# Designing a minibinder for an archaeal RNA 2',3'-cyclic phosphodiesterase

The target is an archaeal RNA 2',3'-cyclic phosphodiesterase.

Target sequence: MRCFIAVDVDDKHIIEKIKEVQSHLNVEGVKLVEPENIHLTLKFLGNIPEERVKYIVEELDTISFKKFSFRIHGVGAFPNVNRPRVVWLGIKEGAEKLIELQEIVENCMKRIGFKPEPKKFHPHITLLRVKKFNPVLQRRIRDVCKVEIGSFNVNCIRLKKSVLTPKGPIYSTLYEKPLEE

Starting binder: MTVEDLRREIRRMEREADAGDYAAARRTALRAFDAVNALNGSDDGEVRVAQVYFHEEFENRKLNYMQ

Every structure and binding outcome here is a computational prediction, not a measurement.

## Variant 1

What does L30H/V52M/Y53E, in helices 2 and 3, do to the starting design, our first incumbent?

Result: Computed binding goes down sharply, and no reliable pose emerges. In the incumbent, Val52 and Tyr53 cover target Leu164, while Leu30 only grazes the target. A charge at 53 may suit that greasy surface poorly, though the three effects cannot be separated.

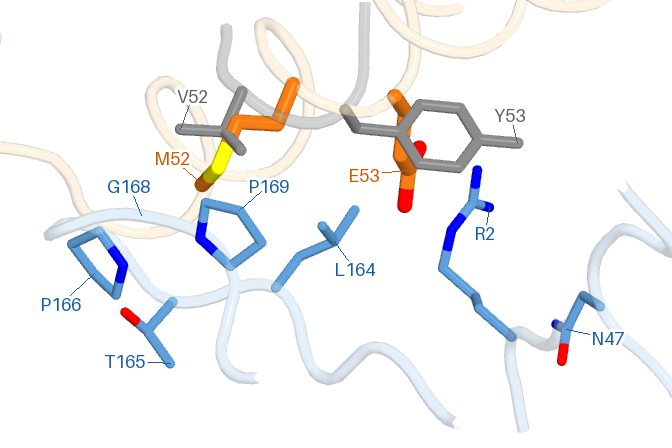
V52M/Y53E near target Arg2, Leu164 and Gly168, with old side chains gray, new ones orange and target residues blue. The close-ups each come from a single predicted structure, whose polar contacts are dashed; a bond that most other predictions lack is treated as absent in the text.

## Variant 2

How does E56K/F58M/Y65D, in helix 3 and the loop after it, fare?

Result: It is predicted to bind far worse, with no trustworthy placement. Binder Glu56 forms a salt bridge with target Arg129 and a hydrogen bond with target Tyr171, so lysine plausibly turns attraction into repulsion. The rings lying against target Arg85 and Phe78 also go.

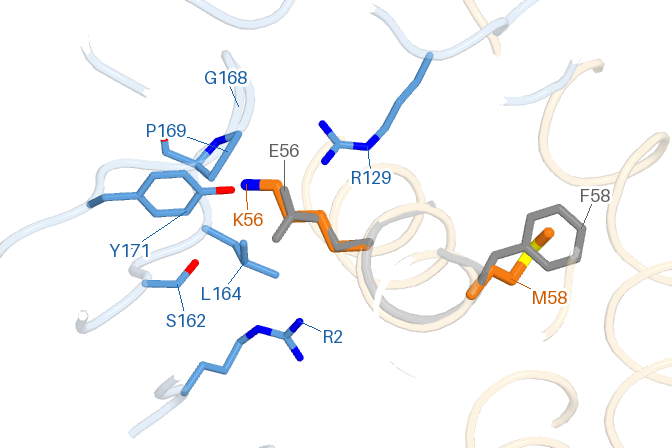
E56K/F58M laid onto the incumbent's pose, with target Arg2, Arg129 and Tyr171.

## Variant 3

What if those positions take uncharged residues, as in E56A/F58L/Y65N?

Result: The modelled interface again deteriorates severely, leaving the pose uncertain. Charge reversal is therefore not needed for a collapse: losing the binder's carboxylate and two aromatic rings appears sufficient.

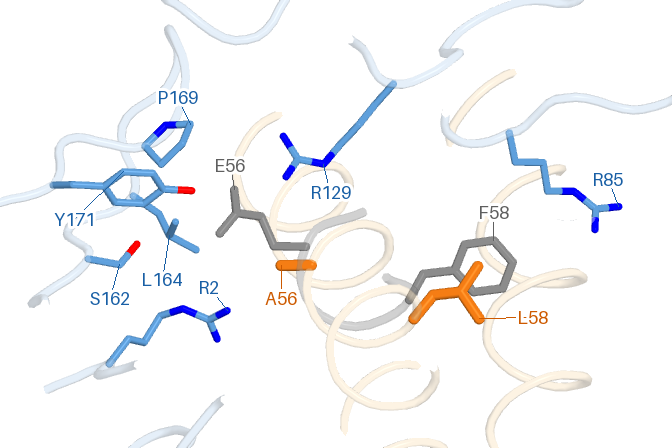
E56A/F58L on the incumbent's pose, with target Arg85, Arg129 and Tyr171.

## Variant 4

What follows from V49I/E57T/E59M, all in helix 3?

Result: Computed binding goes down. Binder Thr57 hydrogen-bonds to target Arg2 and binder Met59 rests against target Arg129, where both glutamates formed salt bridges. These neutral contacts are probably weaker substitutes. The pose also shifts, and binder Tyr65 leaves target Phe78.

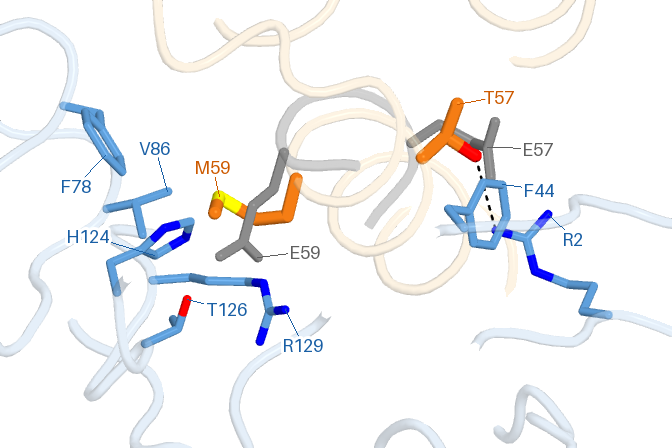
E59M/E57T near target Arg2, Thr126 and Arg129.

## Variant 5

How does the complex respond to Y22L/E56I/E59S?

Result: The mutations are predicted to destabilize it greatly, and no dependable pose remains. Both binder glutamates that pair with target Arg129 disappear, a likely cause. So does helix 2's Tyr22, which lies against target Pro118.

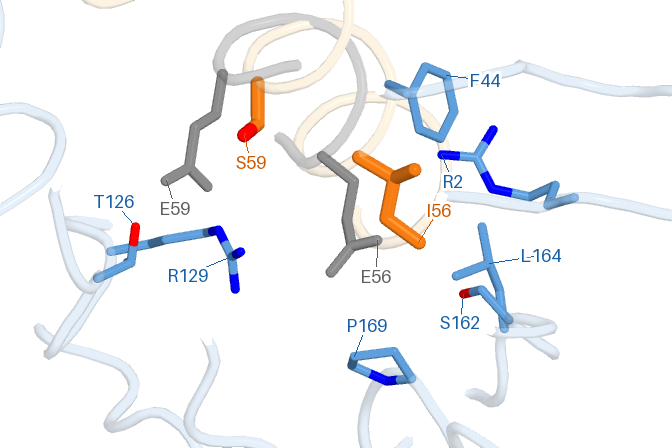
E56I/E59S on the incumbent's pose, beside target Thr126 and Arg129.

## Variant 6

Does R48K/E57F/Q67R help or hurt?

Result: The variant is predicted to bind much worse and cannot be placed reliably. Phenylalanine cannot reproduce binder Glu57's salt bridge to target Arg2. Binder Arg48's packing against target Pro166 may matter too, whereas the terminal Gln67 hardly reaches the target.

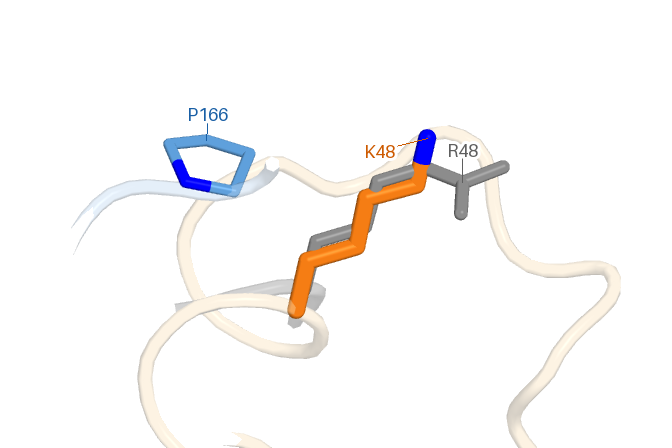
R48K beside target Pro166.

## Variant 7

What happens with E57D/E59D/Q67R, which shortens two acids in helix 3?

Result: Computed binding goes down steeply, with no convincing pose. Aspartate keeps the charge but is one carbon shorter, so it may fall short of target Arg2 and Arg129. The binder's new Arg67 could also contribute.

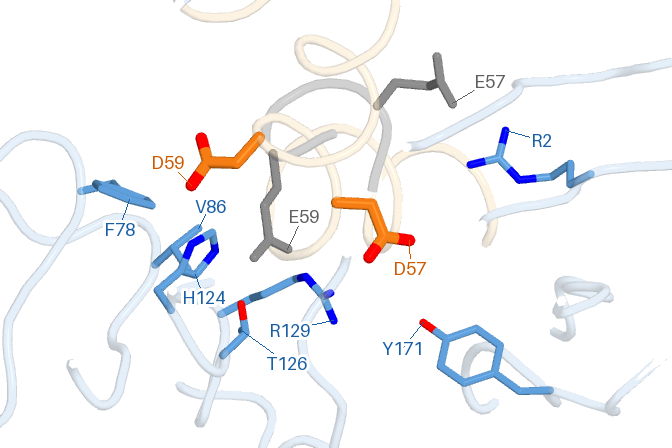
E59D/E57D on the incumbent's pose, with target Arg2, Thr126 and Arg129.

## Variant 8

What is the effect of N37R/N40S/E57L?

Result: It is predicted to diminish binding greatly, leaving the placement unresolved. Binder Asn37 in helix 2 and Asn40 in the next loop both hydrogen-bond to the backbone of target Lys131. Both are replaced, and the binder again gives up its salt bridge to target Arg2.

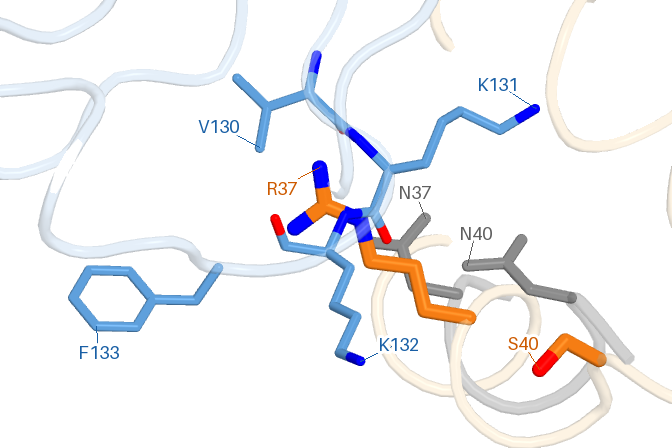
N37R/N40S on the incumbent's pose, near target Val130 and Lys131.

## Variant 9

Where does D34P/E57S/N60A lead?

Result: The modelled interface deteriorates badly, and no credible pose is found. Binder Asp34 has no lasting target contact, but proline may distort helix 2. The other mutations trim side chains that meet target Arg2 and Phe44.

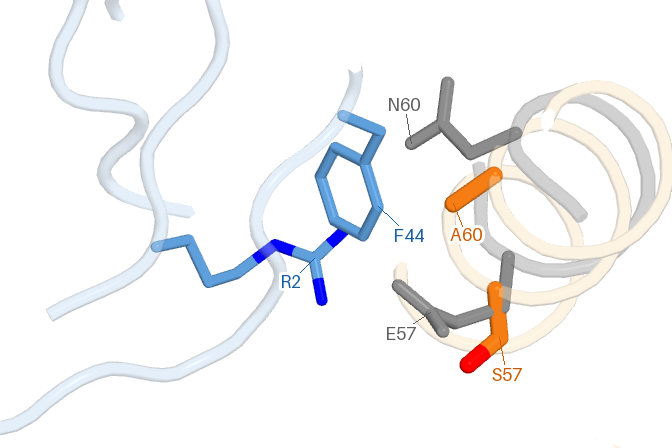
N60A/E57S on the incumbent's pose, with target Arg2 and Phe44.

## Variant 10

And what of F33D/N37I/E56Y?

Result: Computed binding goes far down, and the pose is unreliable. The binder loses Phe33's ring against target Arg85, Asn37's amide at target Lys131 and Glu56's charge at target Arg129. Any of these could be responsible.

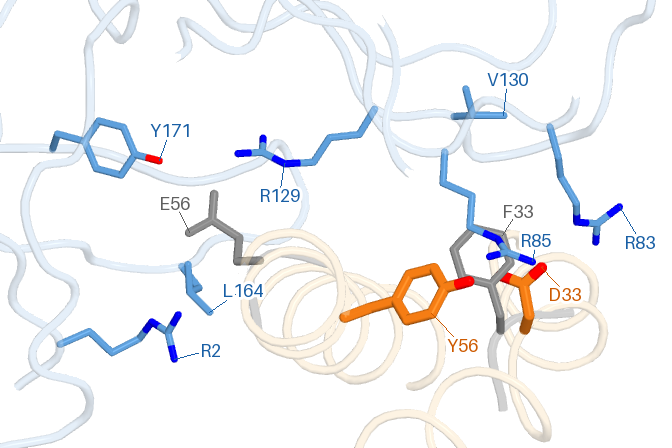
E56Y/F33D on the incumbent's pose, near target Arg85, Arg129 and Tyr171.

## Variant 11

What does N40V/V52M/N64V, in helix 3 and two loops, bring?

Result: The variant is predicted to bind far better and becomes the incumbent. Binder Val64 settles against target Phe78, Arg85 and Val86, which asparagine only brushed. Binder Met52 trades target Leu164 for Pro166 and Pro169, and binder Val40 replaces a hydrogen bond to target Lys131 with packing.

Better coverage of nonpolar surface is a plausible explanation, though no mutation is tested alone. Binder Tyr53 and Glu59 also gain hydrogen bonds, to target Asn47 and His124 respectively. Notice that V52M appeared in variant 1 as well: a set's outcome is no verdict on each member.

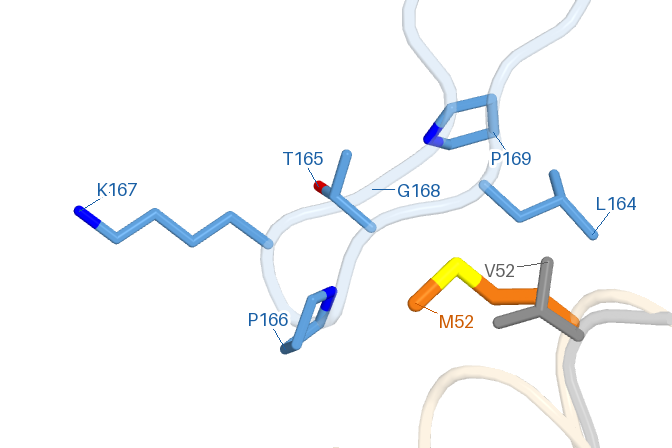
V52M beside target Leu164, Pro166 and Pro169.

## Variant 12

How does Y53F/E57V/K62A compare with this incumbent?

Result: It is predicted to destabilize the complex strongly. Binder Phe53 still lies against target Arg2 and Leu164 but lacks the hydroxyl for bonding to target Asn47. Binder Val57 cannot pair with target Arg2, and Ala62 in the binder's last loop lets go of target Lys119. The pose shifts, drawing binder Val64 off target Arg85 and Val86.

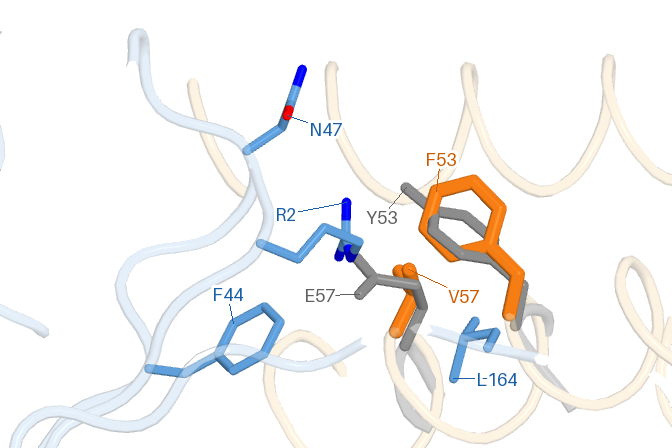
Y53F/E57V near target Arg2, Asn47 and Leu164.

## Variant 13

What comes of H55N/E56I/Q67R?

Result: The modelled interface deteriorates markedly. The incumbent's Glu56 now pairs with target Arg2 and still bonds to target Tyr171, whereas isoleucine merely leans on target Arg129. Binder Asn55 loses histidine's packing against target Lys131, and binder Arg67 finds no steady partner.

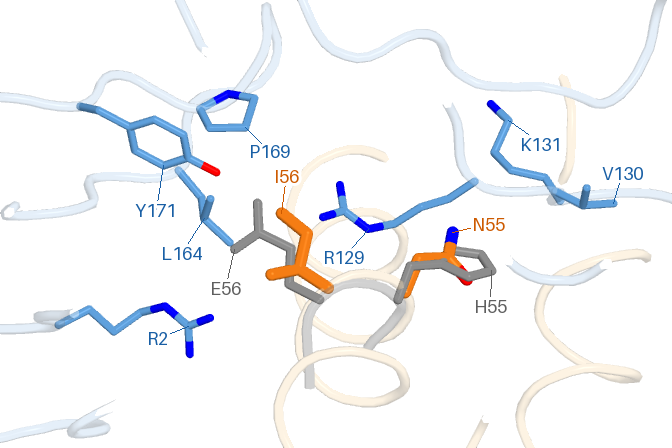
E56I/H55N among target Arg2, Arg129, Lys131 and Tyr171.

## Variant 14

Which way does L30H/V40D/N60H move the prediction?

Result: Computed binding goes up, making this the incumbent. Binder His30 in helix 2 hydrogen-bonds to and lies against target Arg85, which leucine scarcely reached, and this may explain the gain. Binder His60 keeps the contact with target Phe44, while binder Asp40 releases target Lys131. Elsewhere, binder Arg48 and Lys62 gain hydrogen bonds to the target backbone, although binder Tyr53 loses its bond to target Asn47.

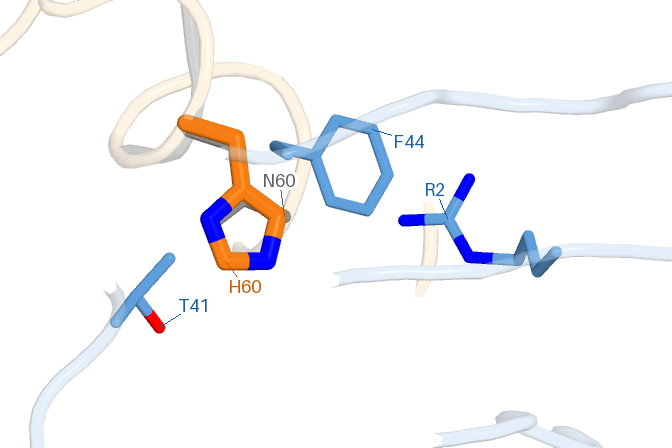
N60H near target Arg2, Thr41 and Phe44.

## Variant 15

How does Y53E/K62V/V64N perform?

Result: It is predicted to bind far worse. Binder Glu53 keeps target Leu164 but no longer packs against Arg2, and binder Val62 loses the salt bridge to target Glu117. In a shifted pose, binder Asn64 exchanges packing against target Phe78 and Val86 for a backbone hydrogen bond with target His122, apparently too little compensation.

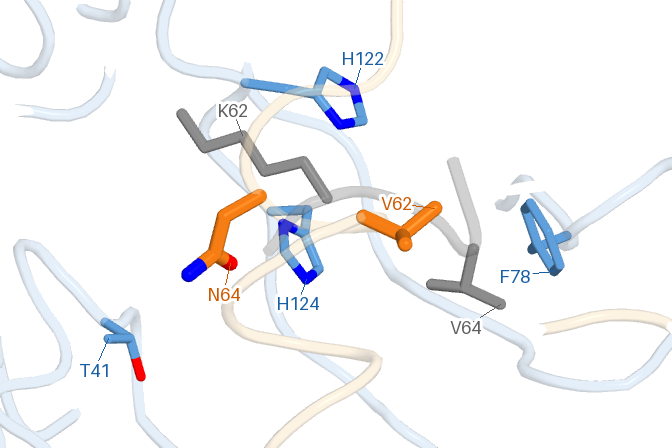
V64N/K62V with the old binder laid onto the new pose, near target Phe78 and His122.

## Variant 16

What do the conservative mutations V36I/V49I/E59Q do?

Result: They are predicted to diminish binding greatly. Binder position 36 still has no steady target contact, and Ile49 keeps valine's partners. Binder Gln59 hydrogen-bonds to target His124, Thr126 and Arg129 but cannot form the salt bridge. The missing charge is the likeliest cause, though the bulkier isoleucines may contribute.

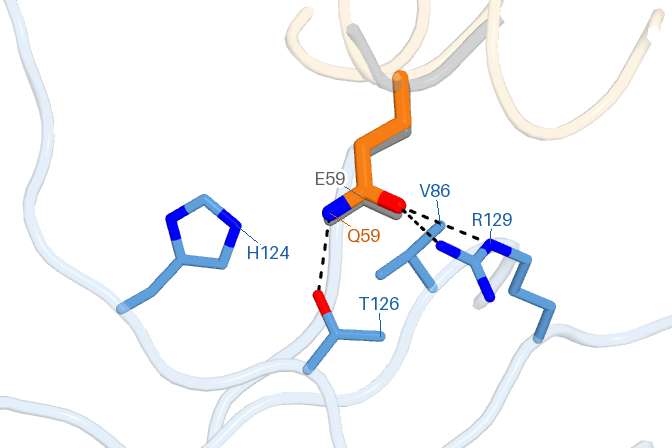
E59Q among target Val86, His124, Thr126 and Arg129.

## Variant 17

What happens when M13W/Y53E/E59Q alters helices 1 and 3?

Result: Computed binding goes down sharply. Binder Trp13 makes no lasting target contact, and binder Glu53 gains a salt bridge to target Arg2. However, binder Gln59 again lacks the one to target Arg129, the pose shifts, and binder Glu56 loses its bond to target Tyr171. New charge pairs seemingly cannot replace the original arrangement.

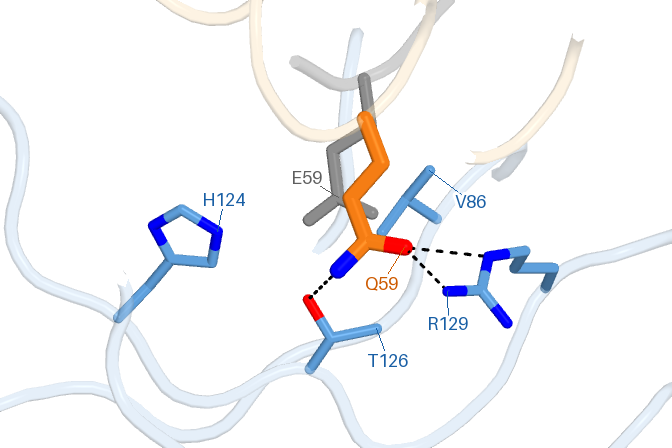
E59Q with target His124, Thr126 and Arg129.

## What this target wants

The best design is variant 14, which carries L30H/N40D/V52M/N60H/N64V relative to the start. It is predicted to bind far better, with a confidently modelled interface.

Final binder: MTVEDLRREIRRMEREADAGDYAAARRTAHRAFDAVNALDGSDDGEVRVAQMYFHEEFEHRKLVYMQ

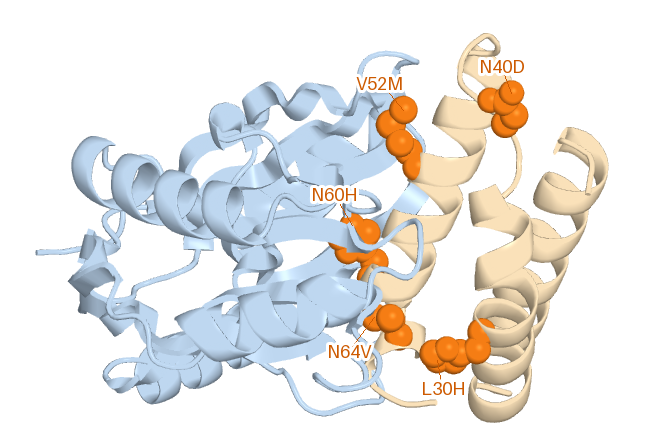
The final complex, with the target pale blue, the binder pale orange and side chains that differ from the start as orange spheres.

The predictions favor glutamates at binder positions 56, 57 and 59 in helix 3. These pair with target Arg2 and Arg129 and hydrogen-bond to target His124, Thr126 and Tyr171. Every variant that replaces one fares worse, although always alongside other mutations.

Around this charged center, they favor nonpolar packing: binder Val49, Met52 and Tyr53 along target Leu164 to Pro169, and binder Val64 and Tyr65 at target Phe78. Rings at binder positions 30, 33 and 58 meet target Arg85, and binder Lys62 pairs with target Glu117. Binder position 40 appears more tolerant.

By the same predictions, avoid neutralizing, reversing or shortening the three glutamates, placing an acid at 53, or swapping Lys62 for a small nonpolar residue.